A minibinder for a bacterial Crp/Fnr family transcriptional regulator

The starting design is a helical minibinder of 81 residues that lays its second helix across strands and loops of a bacterial Crp/Fnr family transcriptional regulator. Nothing here was measured: every structure and outcome is a computational prediction.

Target: MLVTPELLSTFPGLRPLPQTTLDQIARQSSVRKFARRGVVLKAGESEGCVCFLFEGRLQGVDFTIDGREVGLYFVEPGDFCGELAMFDNGVQPEFVIALTAAVTVFVPIDSLKQAALENPHLLQRLGERLAARVRQLTRQRSLLGLPNVSQRVCCQLWMLVPETERLSLQEAVIMNPPTHMEIAIMLSLSRESVSRVFQTLQTRQIVRRDGPGALVVIDTPTLKSLAEGSGEL

Starting design: SSEIEEILAKMNPRQRRTFIRMILLLKRLKRRKREDDDDDDDEEETKEAIDRYAYDIAAYLKKFSDLSDDELYNIVMELAQ

Predicted starting complex, target first:
Amino acid sequence: MLVTPELLSTFPGLRPLPQTTLDQIARQSSVRKFARRGVVLKAGESEGCVCFLFEGRLQGVDFTIDGREVGLYFVEPGDFCGELAMFDNGVQPEFVIALTAAVTVFVPIDSLKQAALENPHLLQRLGERLAARVRQLTRQRSLLGLPNVSQRVCCQLWMLVPETERLSLQEAVIMNPPTHMEIAIMLSLSRESVSRVFQTLQTRQIVRRDGPGALVVIDTPTLKSLAEGSGEL
Amino acid sequence: SSEIEEILAKMNPRQRRTFIRMILLLKRLKRRKREDDDDDDDEEETKEAIDRYAYDIAAYLKKFSDLSDDELYNIVMELAQ
């Protein structure tokens, strides 16, 4: 399958680029599809590309010295991963796996560097996304200090609500929600503990499943309050 | 086995850590579908993706061994049990 300028323009960081630049990047890029549990980026290797996610959900993971799995971040459609090598020429530090069937676009780092020379705003936009990830990781570290299991789960769930929907009093939708285990490794909790919190959230009609591909947050104000520690389950 | 010991002996500490992490991920990916609300309607594609990754690990081991692809794959799968 060929990459088109139209596909590239779906990614916010690439959208403002001139058509000629998008054409050149497209010719050097490839669409890659991954089945659920497919390995998208391998720790310790250099892919030479930045991976942009068009559809699905990815998770950055690694392992402690004693072999325990740790979830580090999620990658949403429109976002990317594997970008560190663009800036430091290093290898990929962690694994990135597909949590769902995923459609990705692999863009060579050299193509992005060339585009950035001609369009300096590209580096600014990539840097803004990297800064946002650092802020997410900082929040993740802080929430691991919370002793209340329900609050940790609600915080993680709140972070999955699209930012454009957090200020609305209407229902919010999390597309391709992570499984309870995929959430648990983000929070250093057992899958069972996460499952119990979700059961309570469903019973209280704060969330509901809408098939396997969507989780609806029915009561966004209550979820926010629980995440902030102002409410109780 | 003596085969994996010979392979590990040719790795520096960083390469061994990478290999261990690769095996740990493979073990995790192979775990059964007891996990919560997972849907398995594309299970065959998932199995193929996991198997492909096992061969990627075997390919990594080719840097440190003259064993055949099949022998290395079998070692990888045994370690990931």

At the centre of the interface, binder L25 rests on a hydrophobic patch formed by target V39, F63, F95 and I97. Binder R21 and R28 form salt bridges with target D62 and E69, while an acidic stretch at the end of helix 2 approaches target R36, R37 and M181. Helix 3 of the binder adds contacts through T46, Y53 and D56. Each variant edits the binder and is compared with the template, the best design so far.

1. L25F makes predicted binding far weaker. Leucine in helix 2 fits among target V39, F63, F95 and I97, but with phenylalanine the model cannot place the binder reliably. The rigid ring is probably too bulky for this central site. The starting design remains the template.

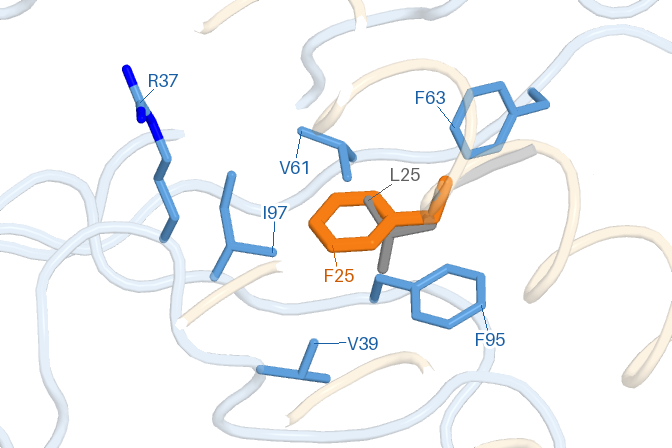
L25F near target V39, F63, F95 and I97, with the old side chain in gray, the new one in orange and target residues in blue. In every panel, a dashed line is a polar contact in that particular model; a bond that most other predictions lack is treated as absent in the text.

2. Y53W performs about the same in silico. Tyrosine in helix 3 touches target V39, and the larger tryptophan also reaches K42 and F95. Meanwhile, binder D38 and T46 lose their polar contacts with target R36, which may offset the wider coverage. The edit is not kept.

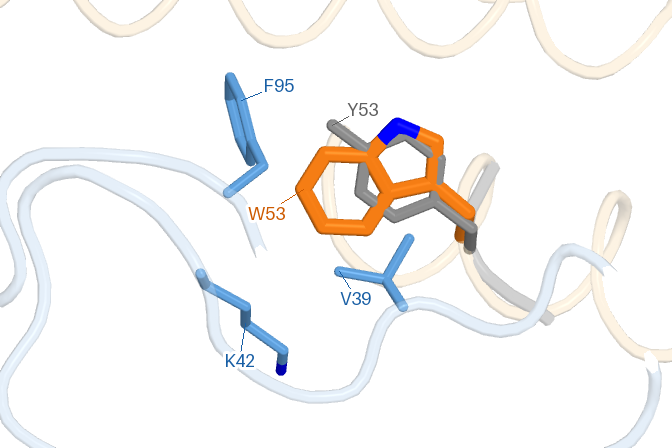
Y53W with target V39, K42 and F95.

3. Y53F is predicted to improve binding. The ring still lies against target V39, while binder L25 loses its contact with V39 and binder D38 its salt bridge to target R36. These contacts do not explain the gain, although a ring without a hydroxyl may be easier to bury beside a valine. This variant becomes the template.

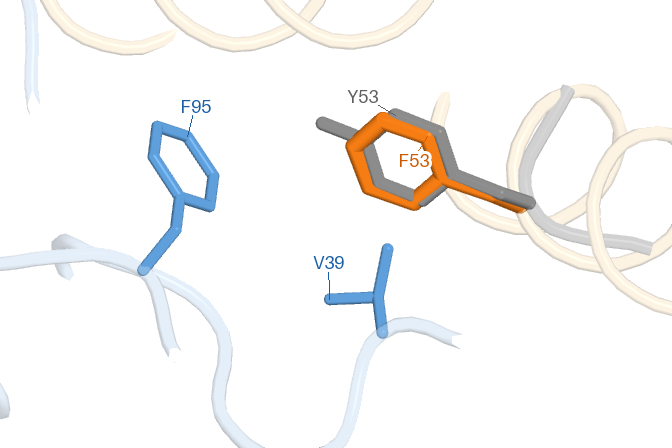
Y53F with target V39 and F95.

4. R28S outperforms the template in silico. In helix 2, arginine's salt bridge to target E69 gives way to a hydrogen bond from serine. Binder L25 regains target V39, and binder L29 reaches target I97 while losing a backbone hydrogen bond to R37. Binder R32 comes close to the similarly charged target R37. The short side chain plausibly lets the helix settle onto the hydrophobic patch. The template now carries Y53F+R28S.

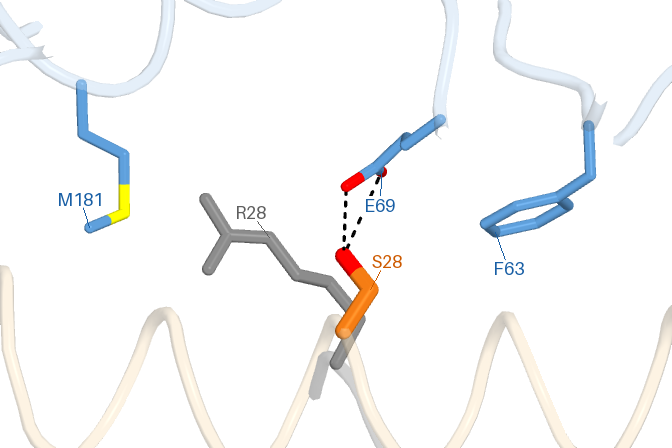
R28S with target F63, E69 and M181.

5. T46S leaves predicted binding about level. Serine keeps the hydrogen bond from helix 3 to the backbone of target R36 and replaces threonine's packing against R37 with a hydrogen bond. Binder K33 also replaces binder R32 against that arginine. The shared hydroxyl seems sufficient here, and the template keeps threonine.

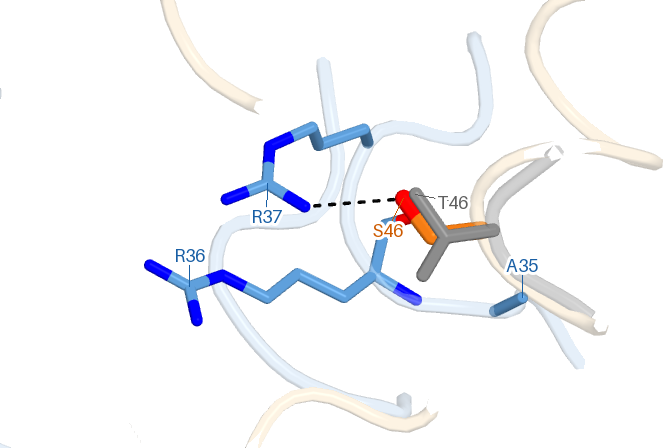
T46S with target A35, R36 and R37.

6. With L24Y, the design is about as likely to bind, by the model. Both side chains extend from helix 2 to lie against target F63 and G67. This position apparently has room for a ring, but the ring finds no new partner. Leucine stays.

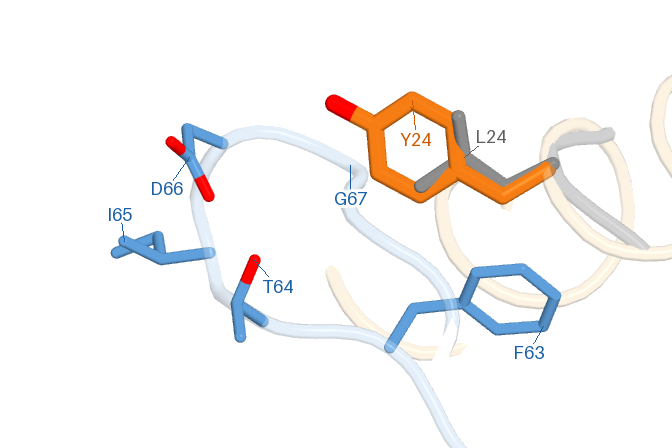
L24Y with target F63, T64 and G67.

7. K33L has little effect on predicted binding. Lysine in helix 2 only grazes target R37, as does leucine. Binder R32 no longer sits close to the charge of R37, and binder E35 loses its contact with target M181. So peripheral a position probably offers little hydrophobic surface to bury, and the edit is dropped.

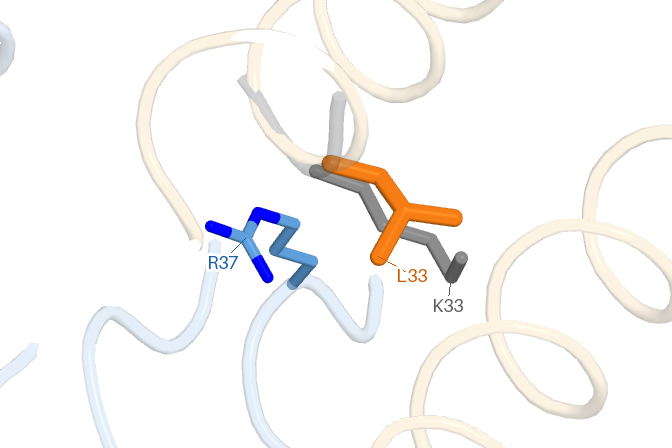
K33L with target R37.

8. L29F is predicted to impair binding. Leucine in helix 2 touches both target R37 and I97; phenylalanine stays against R37 and adds a backbone hydrogen bond to it, but loses I97. Binder L25 also loses target V39, while binder R32 and R34 make new contacts with target R36. The ring may lift the helix off the hydrophobic patch. The template retains leucine.

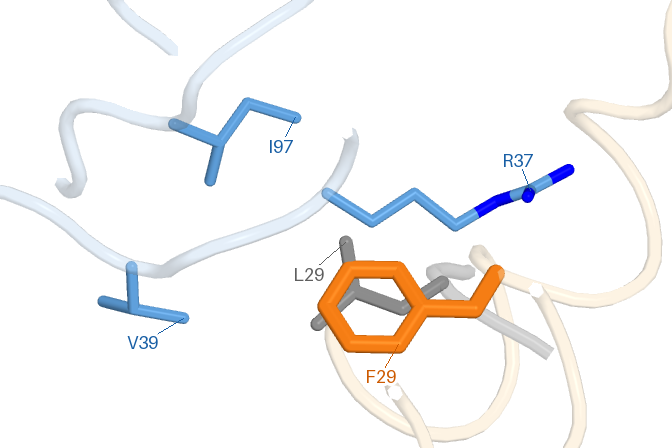
L29F with target R37, V39 and I97.

9. M22K neither outperforms nor underperforms in silico. Methionine in helix 2 leans on target F95, and lysine preserves that contact, presumably through its hydrocarbon stem, while adding a salt bridge to target E45. An exposed ion pair often gains little over contact with water, which may account for the result. Methionine stays.

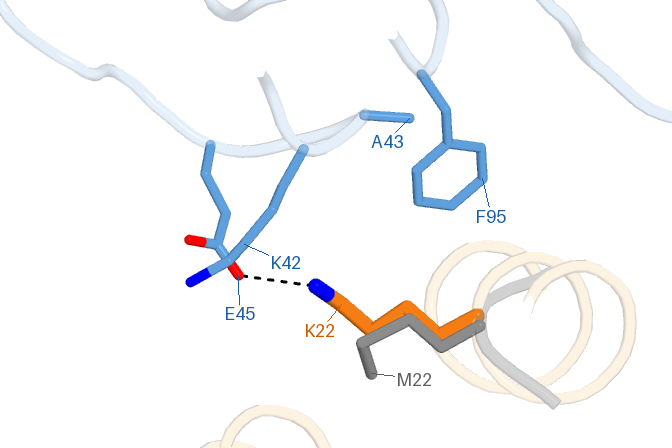
M22K with target E45 and F95.

10. R17Y gives much the same predicted binding. Arginine in helix 2 donates a hydrogen bond to the backbone of target F63, whereas tyrosine merely brushes that residue. Elsewhere, binder D37 forms salt bridges with target R36 and R37. Either the lost bond matters little or these contacts compensate. The template is unchanged.

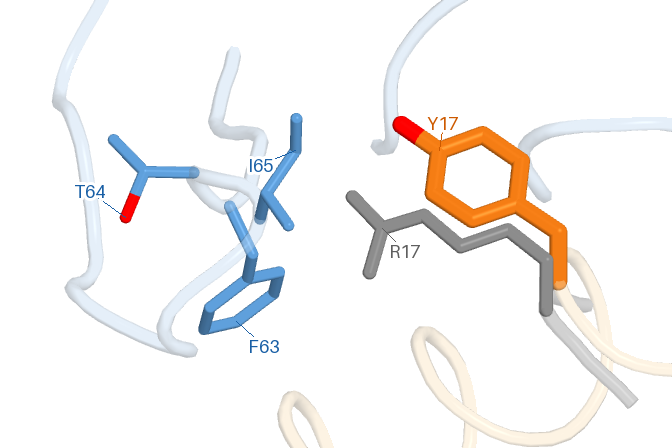
R17Y with target F63, T64 and I65.

11. L29Y makes the design far less likely to bind, by the model. Tyrosine lies against target R37 and hydrogen-bonds to its backbone, but gives up I97, and the binder shifts on the target. Binder L25 loses target V39, binder R32 loses target M181, and binder D36 loses its salt bridge to target R36. Together with L29F, this suggests that a ring fits poorly here and that the hydroxyl adds to the disruption. Leucine is retained.

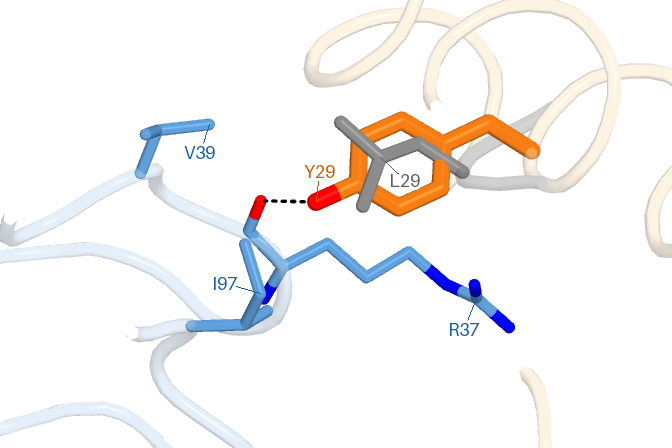
L29Y with target R37, V39 and I97.

12. K33A is predicted to leave binding essentially unchanged. Alanine, like lysine and leucine, makes only glancing contact with target R37, and the salt bridges from binder D37 reappear. Neither charge nor length seems important at this position. The edit is set aside.

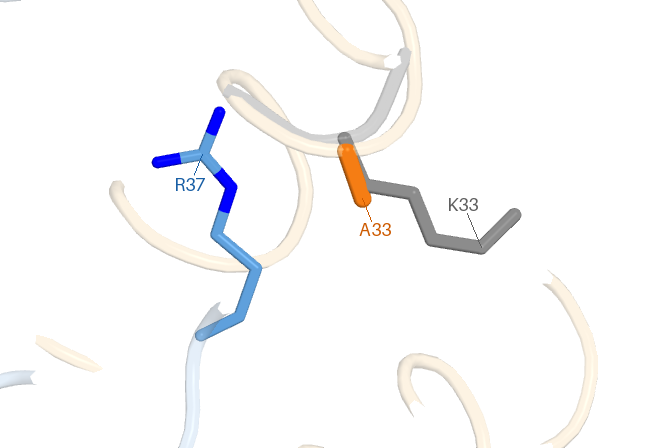
K33A with target R37.

13. L8M matches the template in silico. This position lies in helix 1, where neither side chain makes lasting contact with the target. Binder D37 again pairs with target R36 and R37. Since even a remote edit produces these salt bridges, they probably reflect a mobile acidic stretch more than any particular substitution. The template stands.

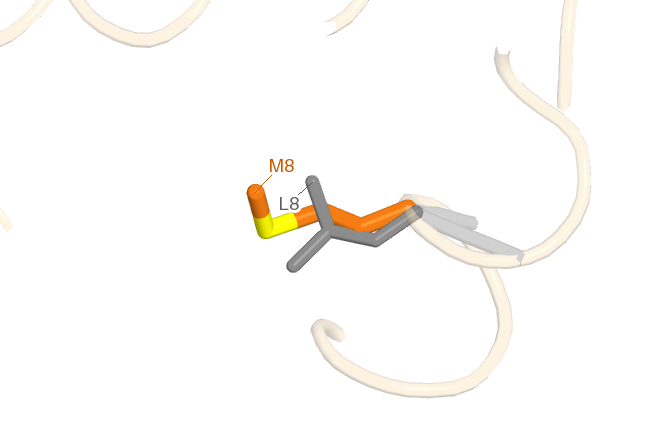
L8M, with no target residue close enough to be drawn.

14. After D36E, predicted binding is no stronger and no weaker. At the end of helix 2, both acids form salt bridges with target R36 and R37, hydrogen-bond to T179, touch M181 and sit near the negative charge of E182. The binder D37 salt bridges also return. The extra methylene appears to matter little while the carboxylate keeps its partners, so aspartate remains.

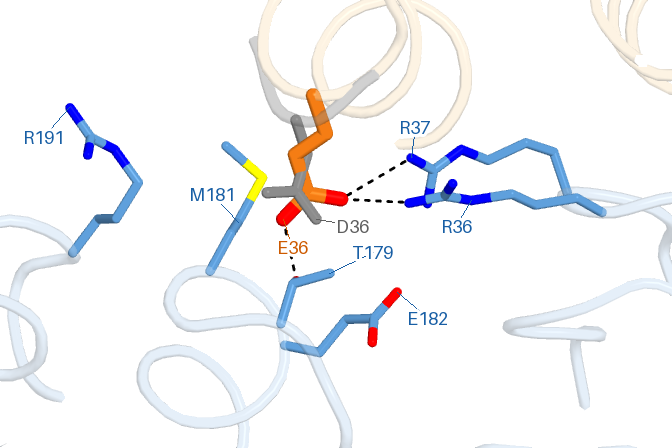
D36E with target R36, R37, T179, M181 and E182.

15. M22Y is about as likely to bind as the template, by the model. Tyrosine keeps the contact with target F95 and adds hydrogen bonds to E45 and the backbone of A43; binder D37 again engages the target arginines. As with lysine, the added polar contacts may only replace bonds to water. The edit is not adopted.

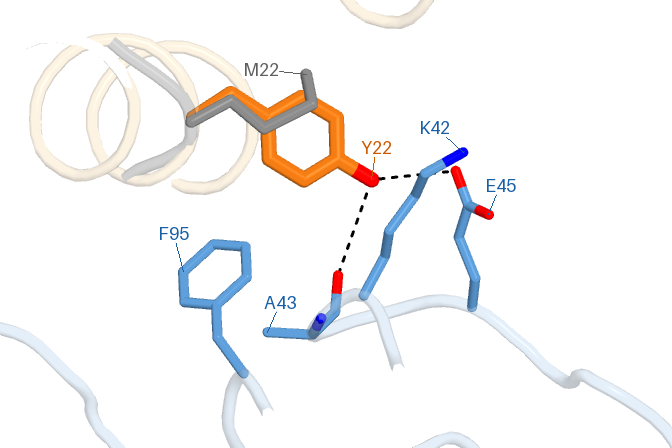
M22Y with target A43, E45 and F95.

16. R17A makes no appreciable difference to predicted binding. Alanine loses the hydrogen bond to the backbone of target F63 and has no steady contact of its own, while the binder D37 salt bridges recur. Taken with R17Y, this suggests that the arginine is dispensable, though it stays in the template.

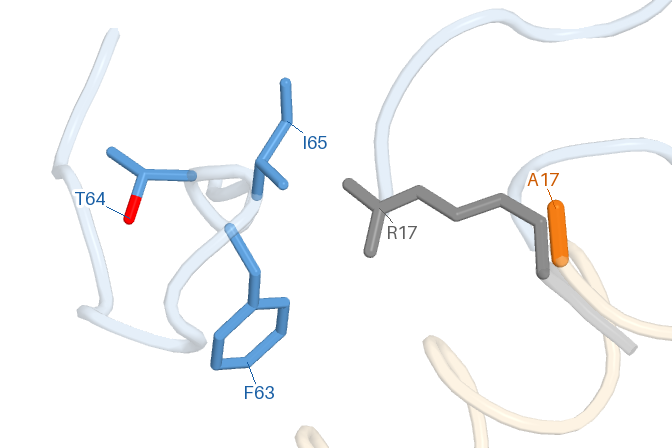
R17A with target F63, T64 and I65.

The best design overall is variant 4, carrying Y53F+R28S. It far outperforms the starting design in silico, and its interface is predicted with confidence.

Final design: SSEIEEILAKMNPRQRRTFIRMILLLKSLKRRKREDDDDDDDEEETKEAIDRFAYDIAAYLKKFSDLSDDELYNIVMELAQ

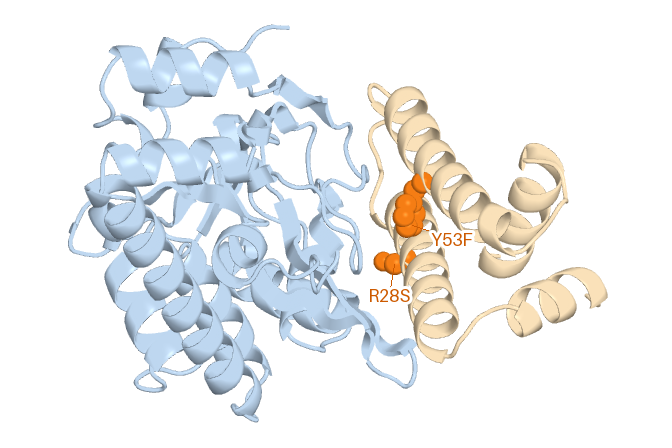
The final complex, with the target in pale blue, the binder in pale orange and the side chains changed from the start as orange spheres.

Against this target, the predictions favor a helix seated closely on the V39, F63, F95 and I97 patch. Leucine suits binder positions 25 and 29, where every aromatic replacement tried weakens predicted binding. Binder position 28 does better with a small serine than with arginine opposite target E69, which also pairs with binder R32 in the final design. At binder position 53, phenylalanine is preferred over tyrosine against target V39, and tryptophan offers no advantage over tyrosine.

Around this core, the models accept either acid at binder position 36, facing target R36 and R37, and either threonine or serine at 46. Binder R21 and D56 keep their salt bridges to target D62 and K42, although neither was edited. Binder positions 8, 17, 22, 24 and 33 tolerate the replacements tried, and added polar contacts at 22 bring no predicted gain. The main thing to avoid is bulk at binder positions 25 and 29, where the modelled fit appears tightest.